Centromere protein X from Cyprininae posed a problem of chemical matching. Its helices presented aliphatic and aromatic side chains with charged residues among them, while its loops offered backbone groups for hydrogen bonding. A binder had to cover the nonpolar surface without leaving polar groups buried and unpaired.

The target sequence was: MVSEIRHLNSIQFGSFSSTVSSDAVILVAEMLKVFVEEAARRAVKQADSEDCDTVDIEHFEKILPQLLLDF

The starting minibinder, 93 residues long, was: GKEEEKEFLRRFLEYLRIFLEAFREGKPDEVLELFKKAAENEDEDEKVFLEFLLYIGERFIEVQKENKISKEVVEKIIETVLKIFEIIIDALD

Structure prediction before any mutation:
């Protein structure tokens, strides 16, 4: 795994330098931030509604279908 | 255009998979530290991309650190993001 990181340094971003690509990076990052936070928030709420102190995979699986529809 | 965005998404998908593997091994901090060191390169385009990966990776770690969410849930969230990106890339064909 760590050895794969050396290959990251060799990756070229020539096509990434465009203004459009920079805007796309920002948009994707914002979408992912919102998705991750919403996924966590809904899973916590689901666990709370079941009186669970820990959010487990069952809670996430219950909210996942609606989460995907909302995105 | 679209070919540049598709190539970006493929690179992002590759790095996110590397992060997921590190997360499964309990070493996500090590991969993020390597991303931080790589971002110190003078290449501004690479720096922007790496800073984006750092932002996303730190959010995944923060979600886990709240002690309310199991590691398995975090892993599944990451896997869901990977699947969404694969679908988006296929739709751009």
């Amino acid at each position: 795994m760590v050895s794969e990181i050396r290959h990251l340094n060799s990756i070229q971003f020539g096509s990434f330098s465009s203004t459009v690509s920079s805007d796309a990076v920002i948009l994707v990052a914002e979408m992912l931030k919102v998705f991750v936070e919403e996924a966590a928030r809904r899973a916590v709420k689901q666990a709370d509604s079941e009186d669970c102190d820990t959010v487990d995979i069952e809670h996430f699986e219950k909210i996942l279908p609606q989460l995907l529809l909302d995105f | 255009g679209k070919e540049e965005e598709k190539e970006f998404l493929r690179r992002f998908l590759e790095y996110l998979r590397i992060f997921l593997e590190a997360f499964r091994e309990g070493k996500p901090d090590e991969v993020l530290e390597l991303f931080k060191k790589a971002a110190e390169n003078e290449d501004e385009d690479e720096k922007v991309f790496l800073e984006f990966l750092l932002y996303i990776g730190e959010r995944f770690i923060e979600v886990q650190k709240e002690n309310k969410i199991s590691k398995e849930v975090v892993e599944k969230i990451i896997e869901t993001v990977l699947k969404i990106f694969e679908i988006i890339i296929d739709a751009l064909d």

All structures and effects described here were computed, not measured by experiment. Each candidate was made from the running best, initially the starting design, and compared with it. Residues belong to the binder unless identified as the target's.

## Candidate 1

According to the prediction, F8→L with K76→E made the binder no better or worse at holding the target. In helix 1, F8 had lain against target F16, V25 and V28, whereas the smaller leucine only grazed target V25. In helix 4, E76 still met target I57 and F60. The binder shifted, bringing D45, V48 and F49 onto target V25, which may have compensated. Neither change was kept.

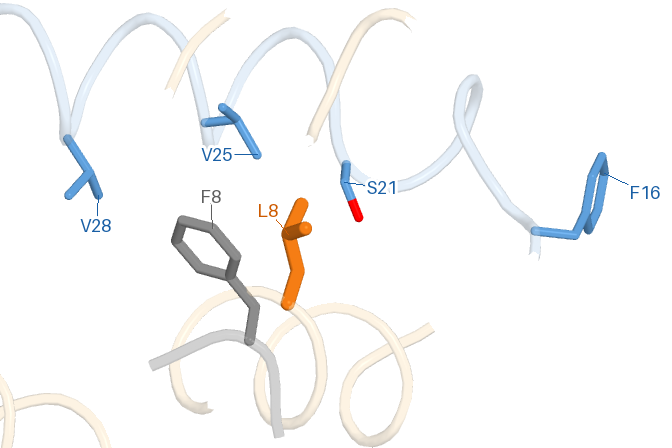
F8→L near target F16, V25 and V28, with the old side chain gray, the new one orange and target residues blue. Throughout, dashed lines are the polar contacts of just the one model drawn; the text follows the consensus of the predictions, so the two can differ.

## Candidate 2

When F12→Y and A38→E were introduced, the predicted complex was weaker, and both were discarded. F12 had rested on target L32, while A38 in helix 2 had no lasting contact. The new binder could not be placed reliably. A hydroxyl beside leucine might have been costly, but the added charge could equally have been responsible.

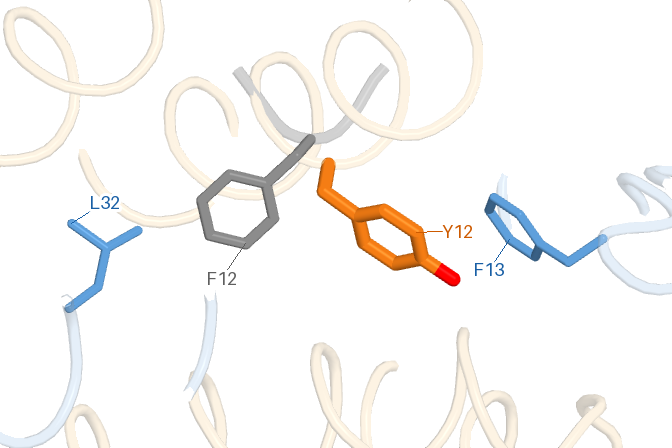
F12→Y near target F13 and L32.

## Candidate 3

In the variant with A22→L, F49→Y, F52→I and K68→Y, the binder's modelled hold was essentially unchanged. The binder moved, and L22 reached target E4. In helix 3, position 49 lost target F16, and position 52 lost target V25 and V28 but retained A29. Loop residue 68 kept its hydrogen bond to target V55, a link between backbones that needs no particular side chain. The starting design remained the running best.

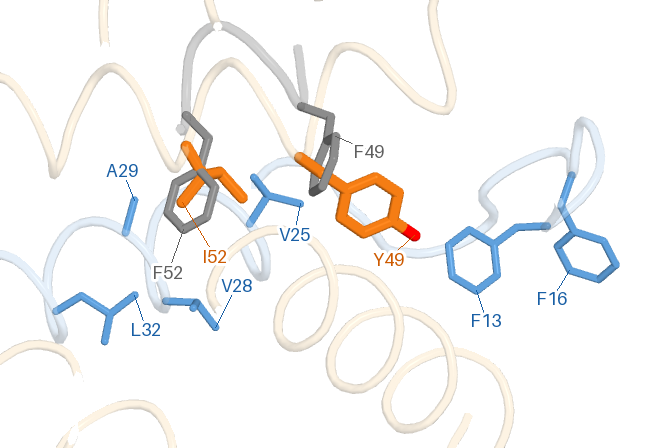
F52→I and F49→Y near target F16, V25, V28 and A29.

## Candidate 4

With L34→I and K76→D in the binder, predicted affinity fell sharply, and the pair was dropped. L34 in helix 2 had brushed target I5, and K76 had lain along target I57 and F60. No dependable placement emerged. Since glutamate had been tolerated at 76, negative charge alone seemed an unlikely cause. Aspartate's shorter reach and poor fit in helices, or isoleucine's branching, may have mattered.

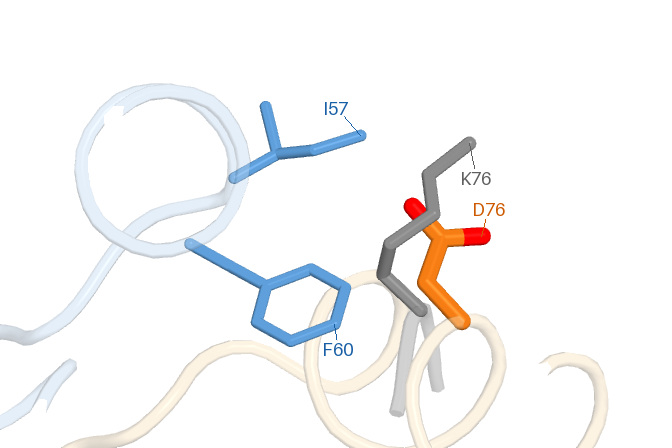
K76→D near target I57 and F60.

## Candidate 5

For the variant with E5→F and F52→S, the computed strength of binding grew greatly. E5 in helix 1 had only skimmed target V20, but phenylalanine settled against target V28, a suitably nonpolar partner. Position 52 gave up close contact with target V25, V28 and A29, its serine merely grazing that area.

Elsewhere, F35 met target F13, while D45 and E46 formed hydrogen bonds to target S22 and the backbone of target G14. Removing one ring may have made room for the other, although neither change was tested alone. This became the running best.

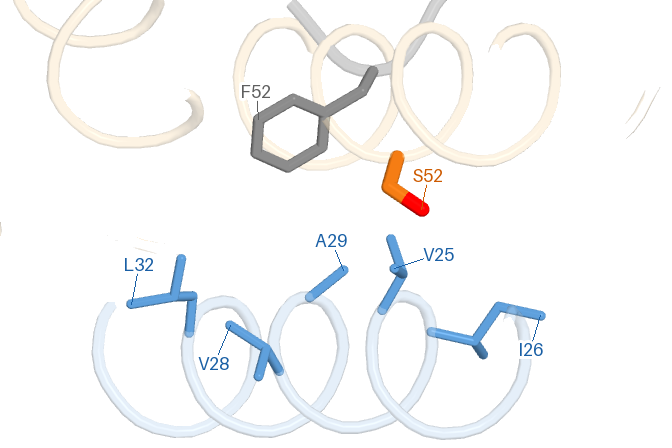
F52→S near target V25, I26, V28 and A29.

## Candidate 6

According to the prediction, E4→A, V48→K, I84→K and I88→M together made the binder better at holding the target. Position 4 loosened its contact with target T19. V48 had covered target S22, V25 and I26, but lysine retained only S22, and position 88 stayed clear of the target.

In helix 4, K84 preserved isoleucine's contact with target F35, reached target F71 and hydrogen-bonded to its backbone. Lysine's hydrocarbon stem and charged tip suit this mix of rings and backbone, which perhaps outweighed the loss of the D45 and E46 bonds. All four changes entered the running best.

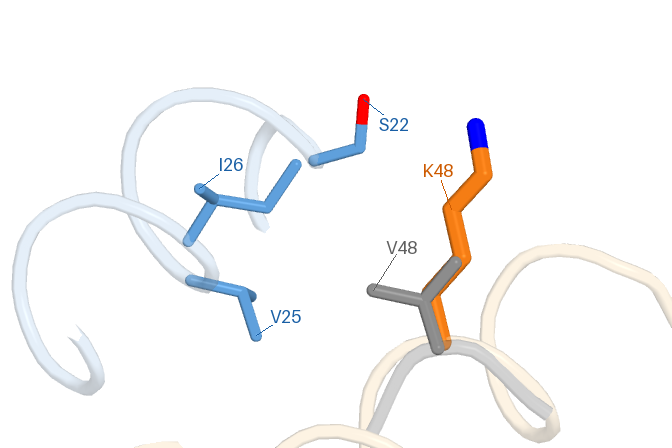
V48→K near target S22, V25 and I26.

## Candidate 7

When E7→S, Y55→N, K68→E and V81→Y were introduced, the modelled complex was much weaker. Y55 in helix 3 had spanned target A29, E30 and K33, hydrogen-bonding to E30, and the shorter asparagine lost all of this. Position 7 had no contact either way. E68 kept its backbone bond but left target T54, while Y81 occupied valine's place against target L32 and F35. Lost coverage at 55 and crowding at 81 were both plausible causes. The set was rejected.

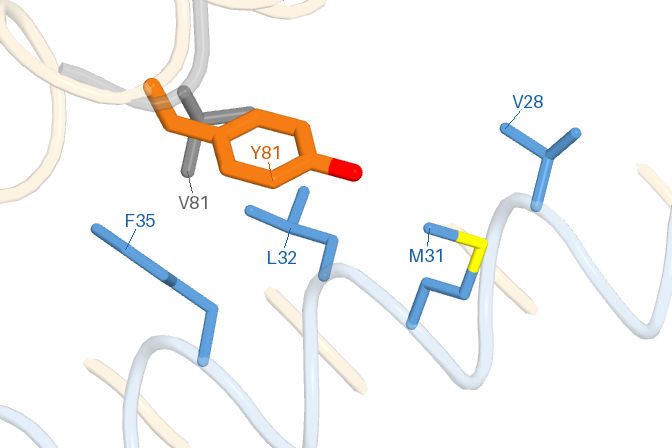
V81→Y near target L32 and F35.

## Candidate 8

In the variant with V73→W and K76→Y, the binder's predicted hold was far weaker. Both original residues had met target I57 and F60, and V73 also touched target D56. No trustworthy arrangement was found for the new complex, so overcrowding by two rings on neighboring helical turns remained a conjecture. Neither was retained.

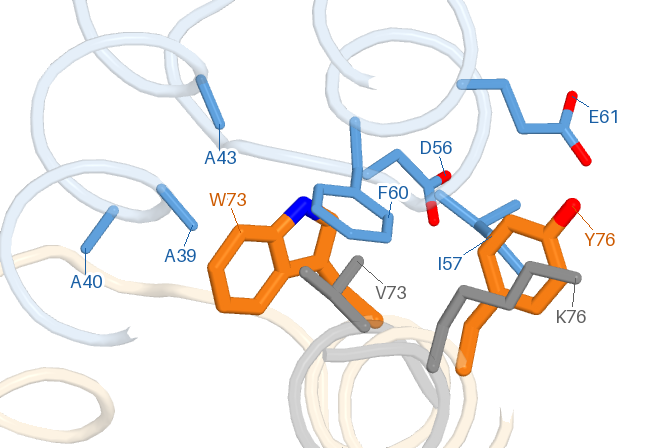
V73→W and K76→Y near target D56, I57 and F60.

## Candidate 9

With L13→K and K68→N in the binder, computed affinity rose. Position 13 in helix 1 had no lasting target contact before or after. K68 had leaned on target T54, whereas asparagine hydrogen-bonded to it and to the backbone of target D53, preserving the link to target V55. A short amide suits the polar edge of a loop and probably helped, though an indirect effect of K13 could not be excluded. The pair was carried into the running best.

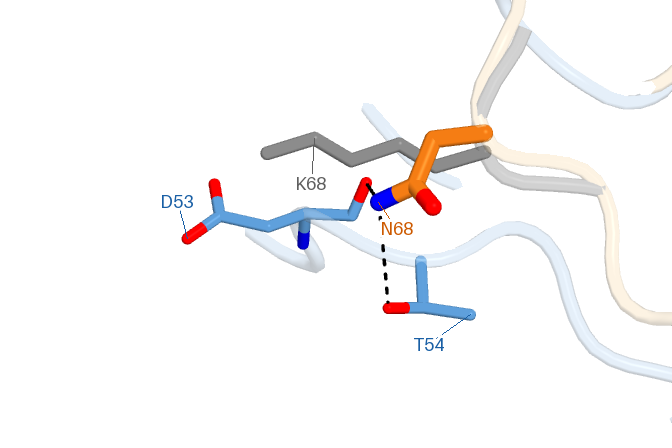
K68→N near target D53 and T54.

## Candidate 10

For the variant with R59→E and I69→L, the expected strength of binding persisted. R59 in helix 3 had formed a salt bridge with target E37. Glutamate put like charges together but also contacted target K33 and V36, and the lysine may have offset the repulsion. In the loop, L69 retained target V55 but lost target A40 and V44. The running best stood.

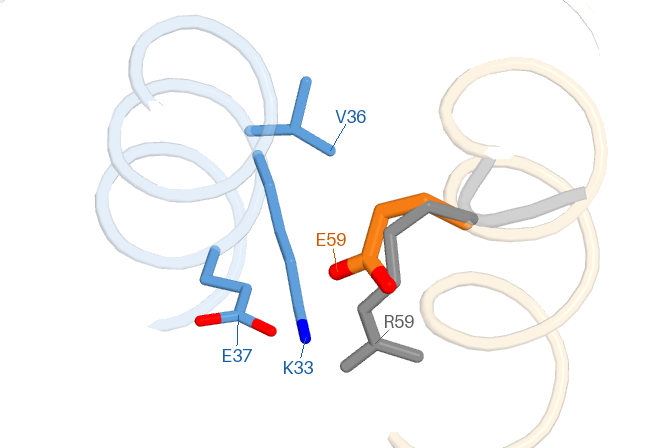
R59→E near target K33, V36 and E37.

## Candidate 11

According to the prediction, R59→E with T80→I left the binder about as good at holding the target. The salt bridge again disappeared. In helix 4, T80 had touched target F35, and the more hydrophobic isoleucine extended to target F60 and L64 as well. However, K84 lost its packing against target F71, so gains and losses may have balanced. The pair was set aside.

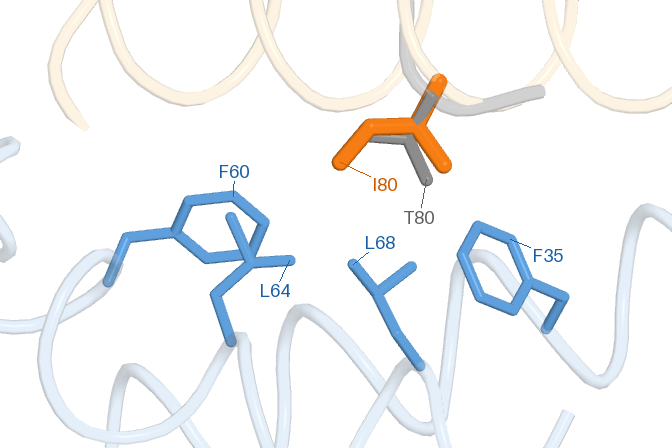
T80→I near target F35, F60 and L64.

## Candidate 12

When E7→A, F8→Y, Y15→H and E42→K were introduced, the predicted complex was hardly different in strength. Y8 matched phenylalanine's contacts with target V20, V25 and V28, suggesting room for a hydroxyl. Positions 7 and 15 made only glancing contacts before and after, and loop position 42 made none. Nothing was carried forward.

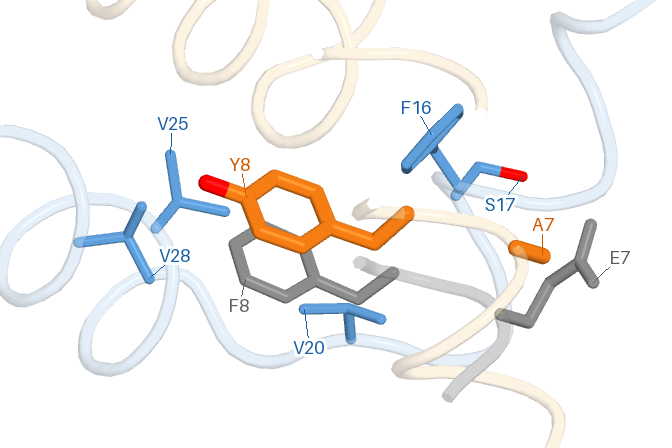
F8→Y and E7→A near target F16, V20, V25 and V28.

## Candidate 13

In the variant with G1→S and I69→L, the binder's computed hold was about the same. The first residue stayed away from the target. Leucine, branching farther from the backbone than isoleucine, again lost target A40 and V44, and N68 lost its bond to target T54. A new contact between V63 and target V36 may have compensated. Neither change was adopted.

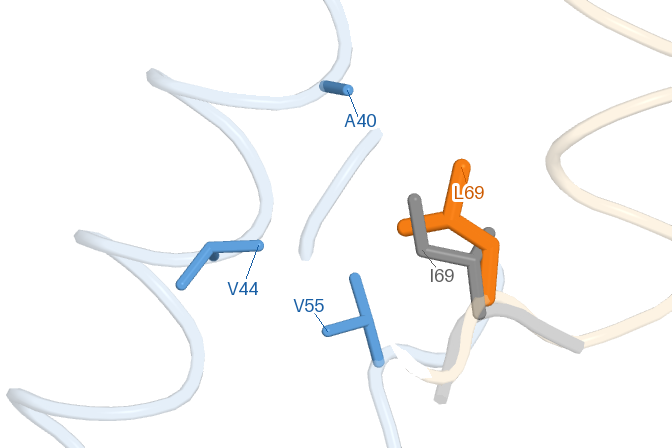
I69→L near target A40, V44 and V55.

## Candidate 14

With G1→S and R59→E in the binder, predicted affinity held. Because position 1 made no contact, this was the clearest test of the charge reversal. E59 again sat near target E37, and Y55 gained a hydrogen bond to target K33. The salt bridge appeared dispensable, but the running best was not replaced.

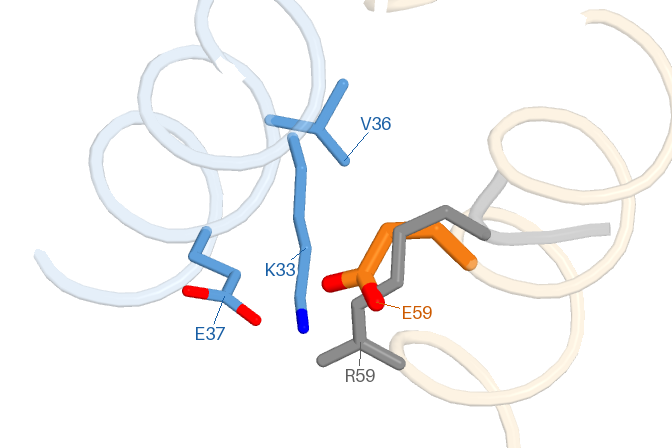
R59→E near target K33, V36 and E37.

## Candidate 15

For the variant with R11→V, F35→W, V73→T and I77→Y, the modelled strength of binding shrank greatly. V11 drew closer to target Q12 and F16, while W35 lost phenylalanine's contact with target L8. In helix 4, T73 and Y77 kept their predecessors' partners and added hydrogen bonds to the target backbone, T73 at I57 and Y77 at A39 and A40.

Meanwhile, I69 left target A40 and V44, and K84 lost its bond to target F71. Polar groups and extra bulk may have disturbed the nonpolar fit by more than the new bonds repaid. All four changes were discarded.

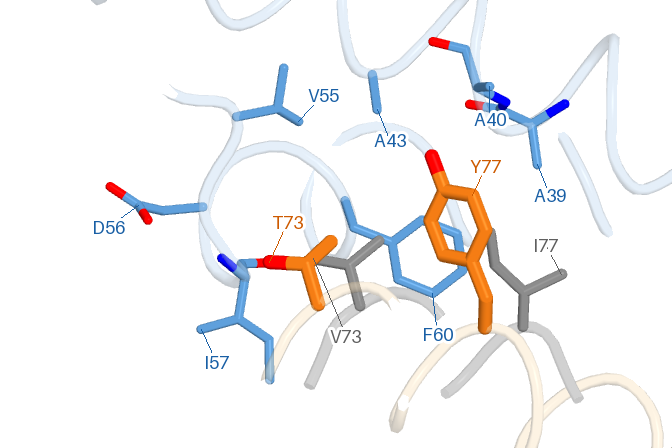
I77→Y and V73→T near target A39, A40, I57 and F60.

## Candidate 16

According to the prediction, D43→G with N67→Y made the binder worse at holding the target. Loop position 43 made no contact in either form. At the end of helix 3, Y67 added target A40 to asparagine's contact with target V44. However, N68 lost its bonds to target T54 and V55, and I69 lost target V44. The ring may have displaced the adjacent loop, though glycine's flexibility could have contributed. The pair was not kept.

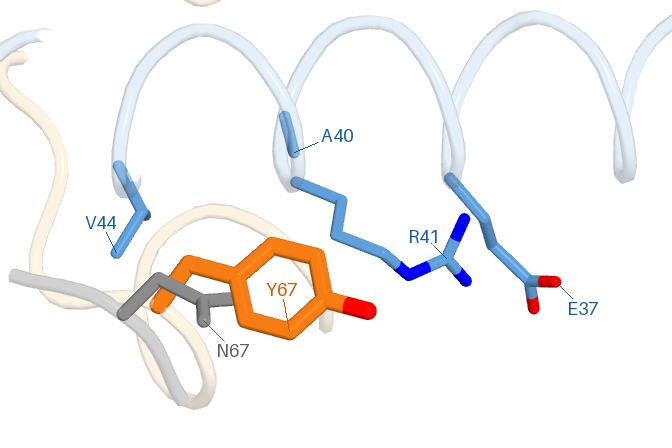
N67→Y near target A40 and V44.

## Candidate 17

When V31→A and I69→L were introduced, the computed complex was about as tight as before. Position 31 in helix 2 had no lasting contact with either side chain. L69 once more kept only target V55 while V63 reached target V36, consistent with a tolerated rearrangement. The running best stayed in place.

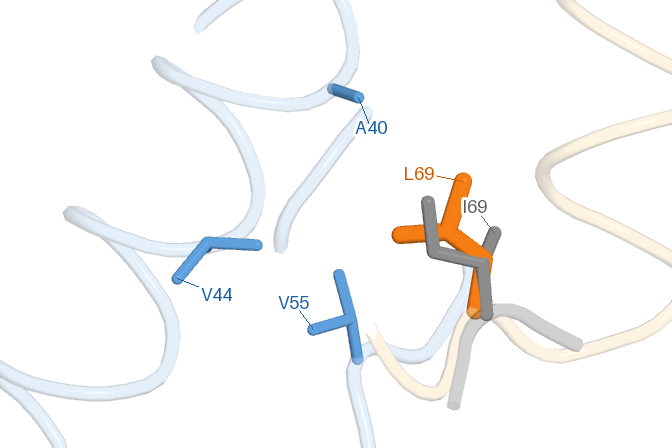
I69→L near target A40, V44 and V55.

## The resulting design

Candidate 9 was the overall best, combining E4→A, E5→F, L13→K, V48→K, F52→S, K68→N, I84→K and I88→M. Its interface was modelled with confidence, and it was predicted to bind far better than the starting design.

Its sequence was: GKEAFKEFLRRFKEYLRIFLEAFREGKPDEVLELFKKAAENEDEDEKKFLESLLYIGERFIEVQKENNISKEVVEKIIETVLKKFEIMIDALD

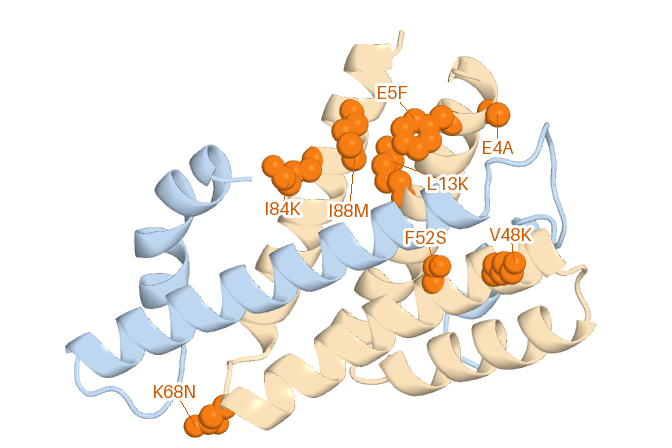
The whole final complex, with the target pale blue, the binder pale orange and side chains that differ from the start as orange spheres.

The predictions favored broad nonpolar coverage with polar groups at its edges. Aromatic F5, F8 and F12 covered the target surface around V25, V28 and L32, with a small residue at 52 alongside. Y55 supplied both a ring and a hydrogen bond near target E30. Compact aliphatic residues at 69, 73, 77 and 81 fitted the stretch around target L32, F35, A40 and F60, and position 76 accepted a long side chain of either charge.

At the edges, the favored design had backbone bonds from positions 68 and 70 to target V55, an amide at 68 for target D53 and T54, and a lysine at 84 reaching target F71. Positions 59 and 69 tolerated glutamate and leucine, respectively. The predictions argued against candidates with a short residue at 55, aspartate at 76, or new aromatic bulk at 67, 73, 76, 77 or 81, although each of these was tested only alongside other changes.